# Designing a minibinder against a DUF6527 family protein

Our target was a DUF6527 family protein from Flavobacteriaceae.

Target sequence: MRALRNIIQNISTHFPWNRYTFRYVEDIPEYPARRILYIVGSIKSSWLLFFKCPCGCDKVIHLNLMEDESPRWSYTMIRNRVNIAPSIHRLKGCKSHFWIKKGRIIWCFH

Starting binder sequence: MTEKERKLKERIIEIKEIQLELSEIARKASKSLSKREFVKFILRVEDITDSLDDEIDEIEDKLAQ

A model of the two together, with the target as the first chain:
């Protein structure tokens, strides 16, 4: 399982078109598209960020953006490209671990 | 196929059905919960769904023995 996941992840990082775009939304869509970071709220009052896991498992990852809830993530936007901090590490399931920098997935190998 | 193997395969199907139902419940919850309630709920749902994936992996390991 781990060796196959590493192979898939390495292939992903070699494709220049594997960049995530973003979209502000008011509600969670029933069928979210791949490679889109959905930011719930507005630029000034975002509270949730969600997207399909880049490993291909089709699970949706939800990141809390509210400062008074834990755990918490934050994002910045530079030239319409999203950076997310800290890294995203799923401790169960597919156990994917990655950063999102400039809309690209940067895999952390274990 | 033994009775033990059959029960293990049935358990995988049951777990996957639970995961699908949780996903639908979570989608609907976004319309009725406050932001704080929803974040706590969805992070818990994700944790449960991932734990169920781990249980499926354990069952598959038993079936491969």
């Amino acid at each position: 399982m781990r060796a196959l996941r590493n192979i898939i992840q390495n292939i992903s990082t070699h494709f220049p078109w594997n960049r995530y775009t973003f979209r502000y939304v008011e509600d969670i869509p029933e069928y979210p598209a791949r490679r889109i970071l959905y930011i719930v709220g507005s630029i000034k009052s975002s509270w949730l960020l969600f997207f399909k896991c880049p490993c291909g498992c089709d699970k949706v990852i939800h990141l809390n953006l509210m400062e008074d809830e834990s755990p918490r993530w934050s994002y910045t936007m530079i030239r319409n490209r999203v950076n997310i901090a800290p890294s995203i590490h799923r401790l169960k399931g597919c156990k994917s671990h990655f950063w999102i920098k400039k809309g690209r997935i940067i895999w952390c190998f274990h | 196929m033994t009775e033990k193997e059959r029960k293990l395969k049935e358990r995988i199907i049951e777990i996957k059905e639970i995961q699908l139902e949780l996903s639908e419940i979570a989608r609907k919850a976004s319309k009725s919960l406050s932001k704080r309630e929803f974040v706590k709920f969805i992070l818990r749902v994700e944790d449960i769904t991932d734990s169920l994936d781990d249980e499926i992996d354990e069952i598959e390991d038993k079936l491969a023995q």

Every structure here was predicted, and every outcome was inferred from those structures, with nothing measured.

## 1. Asp50Tyr

We began on the binder's second helix with Asp50Tyr, which ranked about level with the starting design. The aspartate had formed a salt bridge with the target's Arg90 and rested against Lys92 and Gly93. Tyrosine touched all of these, reached target Lys59 and made a backbone hydrogen bond with Gly93, while binder Glu46 took over the bridge to Arg90. The gains may simply have offset the loss. We kept the starting sequence as the working design.

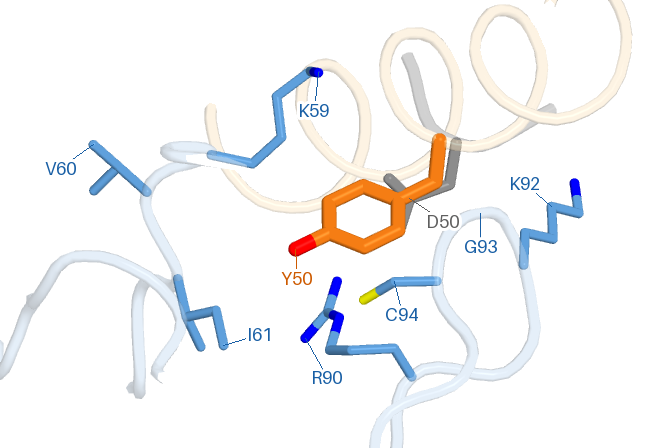
Asp50Tyr near target Lys59, Arg90, Lys92 and Gly93, with the old side chain in gray, the new one in orange and target residues in blue. In every panel, a dashed line is a polar contact in that particular model; the text counts only contacts that most of the models share.

## 2. Ile18Met

Ile18Met, on the first helix, made no appreciable difference to the ranking. Neither side chain had a lasting contact with the target, so the exchange had little direct bearing on the interface. Isoleucine stayed.

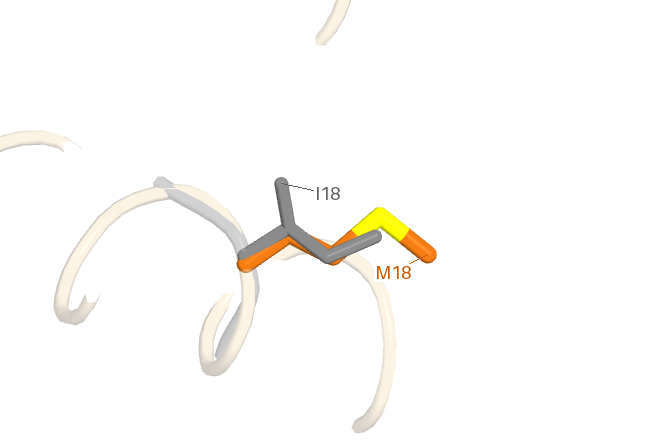
Ile18Met, with no target residue near enough to be drawn.

## 3. Asp53Glu

Back on the second helix, Asp53Glu was expected to hurt binding. Yet glutamate preserved the salt bridge with target Lys59 and added a contact with Gly93, so the contacts alone did not explain the drop. Perhaps the longer, more flexible side chain paid more to hold the same pairing. We kept aspartate.

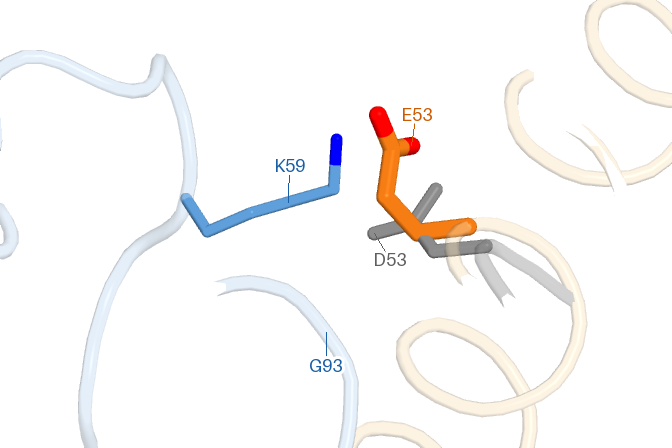
Asp53Glu beside target Lys59 and Gly93.

## 4. Phe38Leu

The Phe38Leu mutant ranked far worse. On the second helix, phenylalanine had nestled against the target's Ile28, Trp47 and Leu48. With leucine, the binder could no longer be placed reliably on the target. Both residues are hydrophobic, which suggested that this patch needed the size or flat face of the ring. Phenylalanine remained.

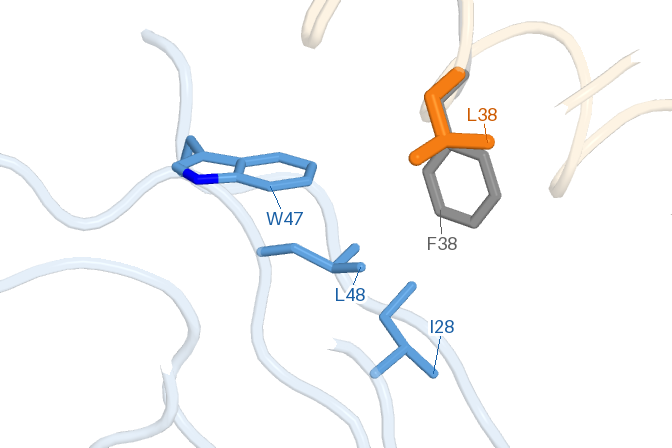
Phe38Leu among target Ile28, Trp47 and Leu48.

## 5. Arg27Tyr

Arg27Tyr, on the first helix, was expected to help. Arginine had leaned on the target's Glu30 without forming a salt bridge. Tyrosine held that contact and extended it to Pro29, while binder Arg36 picked up target Met66. Aromatic rings often sit well against proline, a plausible source of the gain. This mutant became the working design.

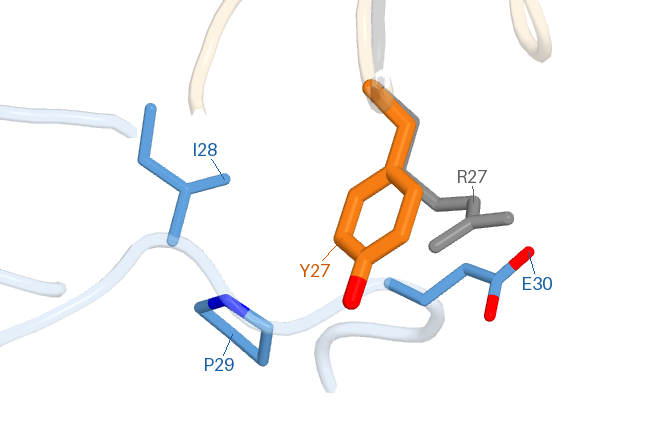
Arg27Tyr next to target Ile28, Pro29 and Glu30.

## 6. Asp57Asn

Next came Asp57Asn on the second helix, and it ranked better. Aspartate had made a salt bridge with target Arg2, whereas asparagine only grazed Gly93. Binder Asp47 also lost its close fit against target Lys92, as did Asp50 against Gly93. These losses offered no clear account of the improvement, although removing a charge may have eased repulsion along this acidic stretch of the binder. We carried Asn57 forward alongside Tyr27.

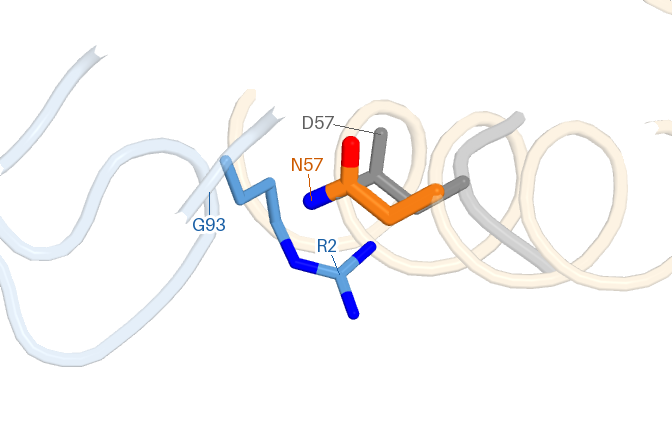
Asp57Asn with target Arg2 and Gly93.

## 7. Asp50Gly

Returning to position 50, we found that Asp50Gly ranked better than the working design. Aspartate had bridged to target Arg90, touched Lys92 and shared a backbone hydrogen bond with Gly93. Glycine merely brushed the latter pair. Again, the contacts did not explain the gain. Taken with the tyrosine result, this suggested that the acid was dispensable and that leaving room beside the target's loop might be useful. Gly50 joined the working design.

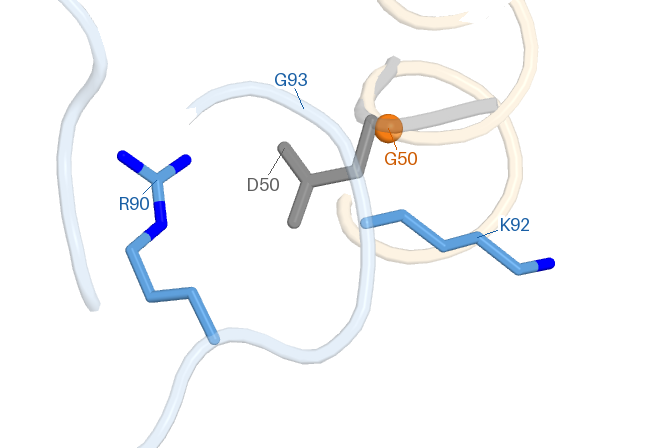
Asp50Gly facing target Arg90, Lys92 and Gly93.

## 8. Val39Ser

Val39Ser, also on the second helix, was expected to hurt. Valine had fitted against the target's Trp47, Asn64 and Met66. Serine lost the tryptophan and only skimmed Asn64, Met66 and Glu69, though binder Phe38 gained target His62. A small polar side chain probably covered this largely hydrophobic surface less well, and valine stayed.

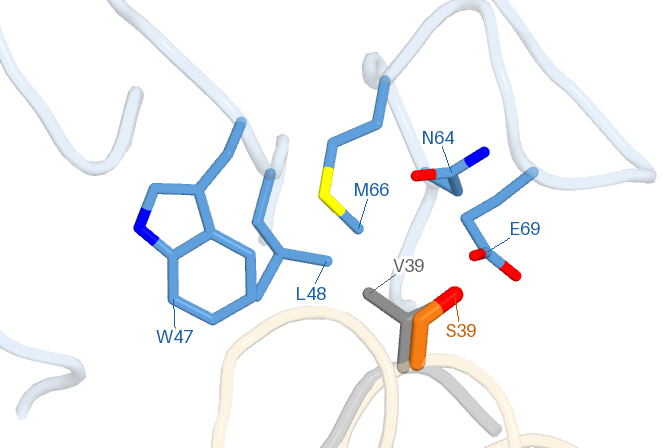
Val39Ser near target Trp47, Asn64, Met66 and Glu69.

## 9. Ser51Trp

With Ser51Trp, the design ranked worse. The serine, on the second helix, had hydrogen-bonded to target Lys92, while tryptophan made only glancing contact with that lysine. A specific polar interaction had apparently been traded for bulk that found little to rest on. We retained serine.

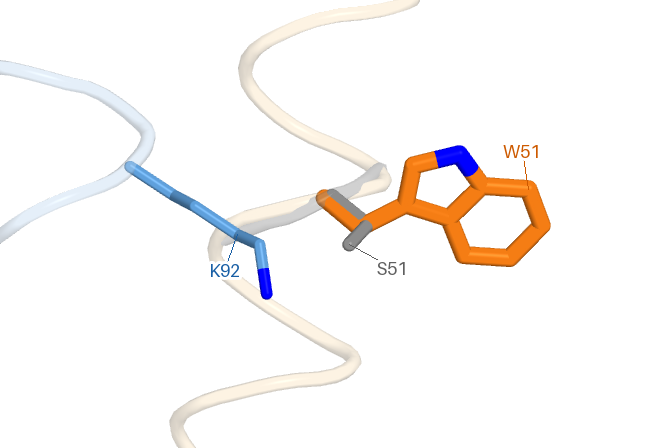
Ser51Trp beside target Lys92.

## 10. Glu46Gln

Glu46Gln left the ranking essentially unchanged. From the middle of the second helix, glutamate had hydrogen-bonded to both the backbone and side chain of target His62, and glutamine did the same. It sat less snugly against the histidine, and binder Leu43 lost touch with target Pro71. The hydrogen bonds seemed to matter more than the charge, but with nothing gained, glutamate stayed.

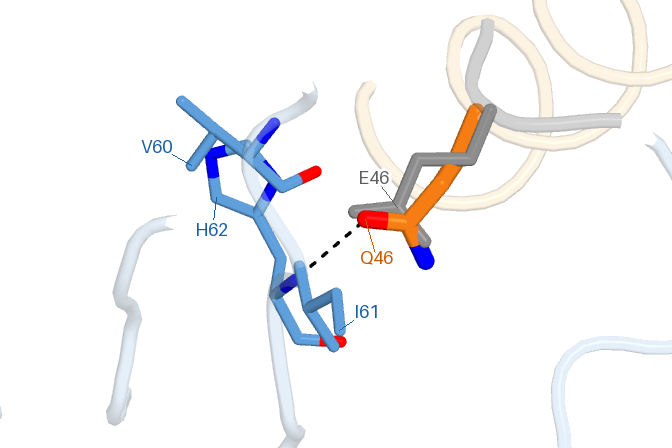
Glu46Gln alongside target Val60, Ile61 and His62.

## 11. Ile42Thr

One helical turn away, Ile42Thr was expected neither to help nor to hurt. Threonine lay against target His62 just as isoleucine had. Around it, binder Phe38 exchanged target Leu48 for His62, and Glu46 loosened its fit against the histidine. Both side chains branch near the backbone, which may have been enough to preserve the contact. The working design kept isoleucine.

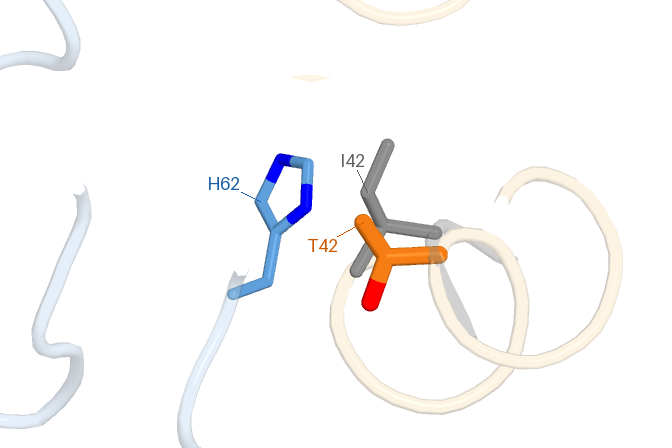
Ile42Thr beside target His62.

## 12. Lys35Tyr

Lys35Tyr, near the start of the second helix, ranked far worse. Lysine had lain against the target's Trp47 and Met66, and tyrosine touched the same residues, leaving the size of the drop unexplained. Possibly the slender, flexible lysine fitted where a rigid ring could not, or its charge mattered. We did not adopt the substitution.

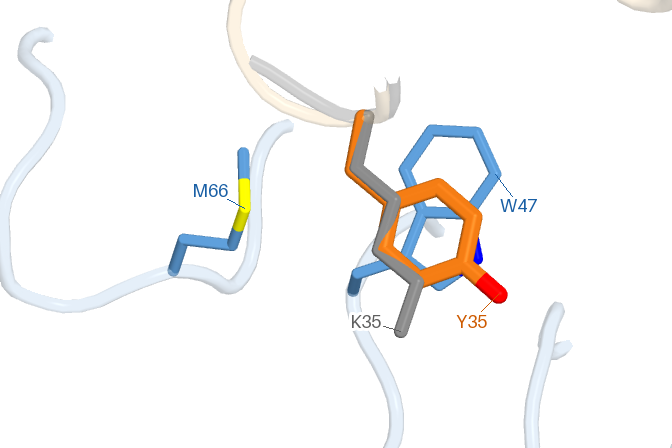
Lys35Tyr with target Trp47 and Met66.

## 13. Glu5Gln

The Glu5Gln mutant ranked much the same as the working design. This position, early in the first helix, had no persistent target contact with either residue, consistent with its charge mattering little. Glutamate was left in place.

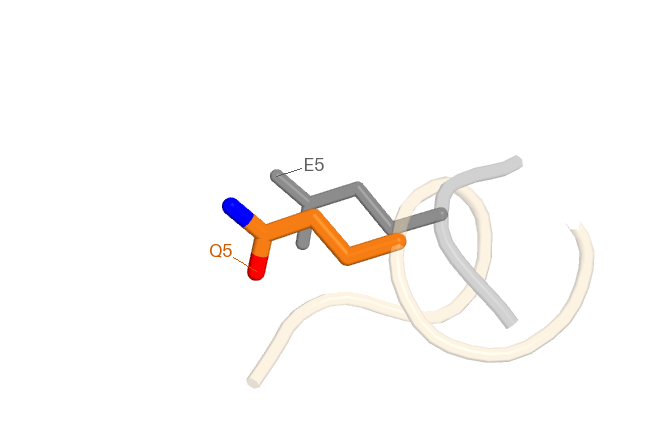
Glu5Gln, with no target residue within drawing range.

## 14. Asp53Asn

Asp53Asn was expected to hurt a great deal. In the working design, aspartate paired with target Lys59 and also touched Gly93. Asparagine kept the glycine contact but lost the salt bridge, while binder Phe38 gained target His62. Glutamate had earlier kept the charge and suffered less, so this site appeared to need a negative charge first and a short side chain second. Aspartate stayed.

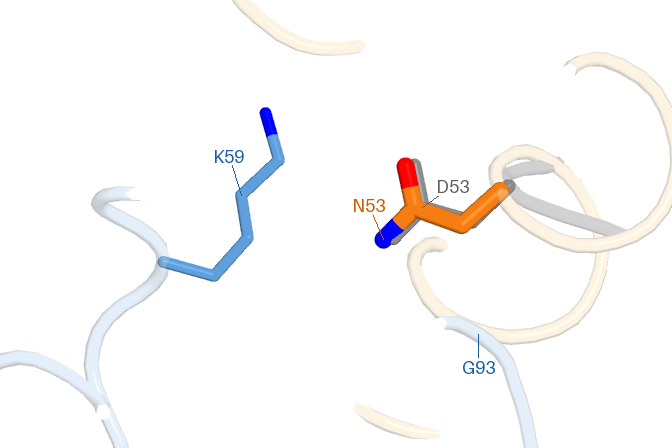
Asp53Asn near target Lys59 and Gly93.

## 15. Lys35Phe

For Lys35Phe, the ranking was far worse. Phenylalanine kept lysine's contact with target Trp47 but lost Met66, and binder Arg36 lost Met66 too. Since tyrosine had kept that methionine and still fared badly, its loss was unlikely to be the whole story. Both substitutions replaced a flexible, charged chain with a bulky ring, and either feature could have been responsible. We held on to lysine.

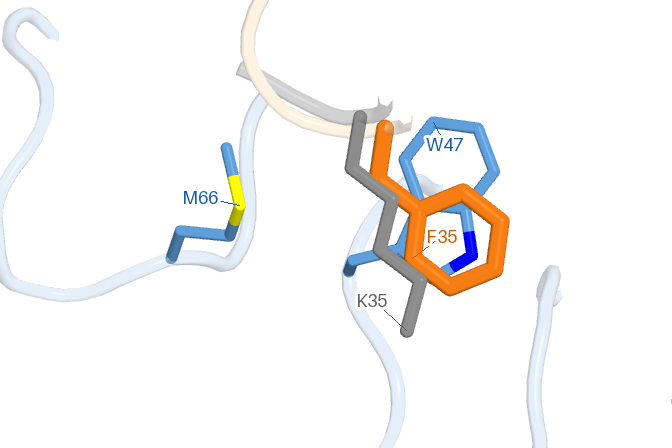
Lys35Phe against target Trp47 and Met66.

## 16. Leu43Glu

Leu43Glu, on the second helix, ranked worse. Leucine had sat against the target's Pro71, whereas glutamate only brushed Ser70 and Pro71. Binder Phe38 again picked up target His62. A charged side chain was probably a poor partner for the proline ring, especially near the target's acidic Asp68 and Glu69. Leucine stayed.

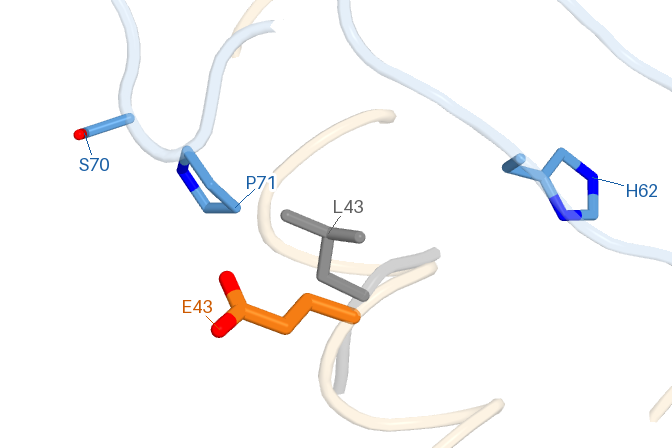
Leu43Glu near target His62, Ser70 and Pro71.

## What this target wants

The best design overall carried Arg27Tyr, Asp57Asn and Asp50Gly. It ranked far better than the start, and its interface was predicted with confidence.

Final binder sequence: MTEKERKLKERIIEIKEIQLELSEIAYKASKSLSKREFVKFILRVEDITGSLDDEINEIEDKLAQ

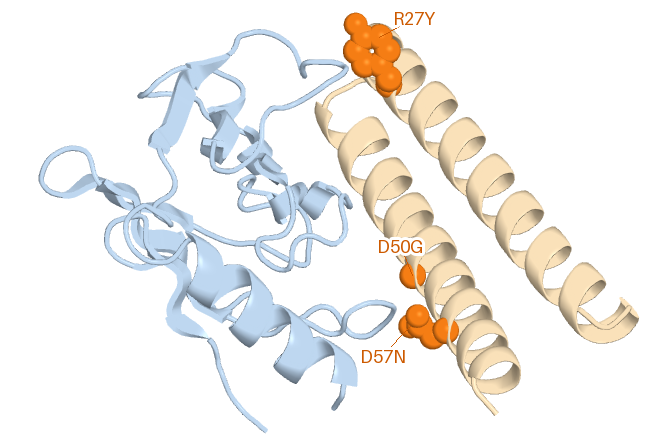
The final complex, with the target in pale blue, the binder in pale orange and the side chains that differ from the start as orange spheres.

The binder's second helix carried most of the modelled interface. At one end, the predictions favored nonpolar contact: an aromatic Phe38 against target Ile28, Trp47 and Leu48, a compact Val39 against Trp47 and Met66, and Leu43 against Pro71. They also preferred a flexible lysine at 35, with tyrosine at 27 reaching from the first helix to target Pro29.

Farther along, they favored polar partners: a hydrogen-bonding side chain at 46 for target His62, a small hydroxyl at 51 for Lys92, and a short acid at 53 for Lys59. Position 42 accepted either isoleucine or threonine. Salt bridges were not equally valuable, since glycine at 50 and asparagine at 57 each ranked above aspartate.

The predictions argued most strongly against aromatic rings at 35, leucine at 38 and losing the charge at 53. They also disfavored serine at 39, an acid at 43, bulk at 51 and a longer acid at 53.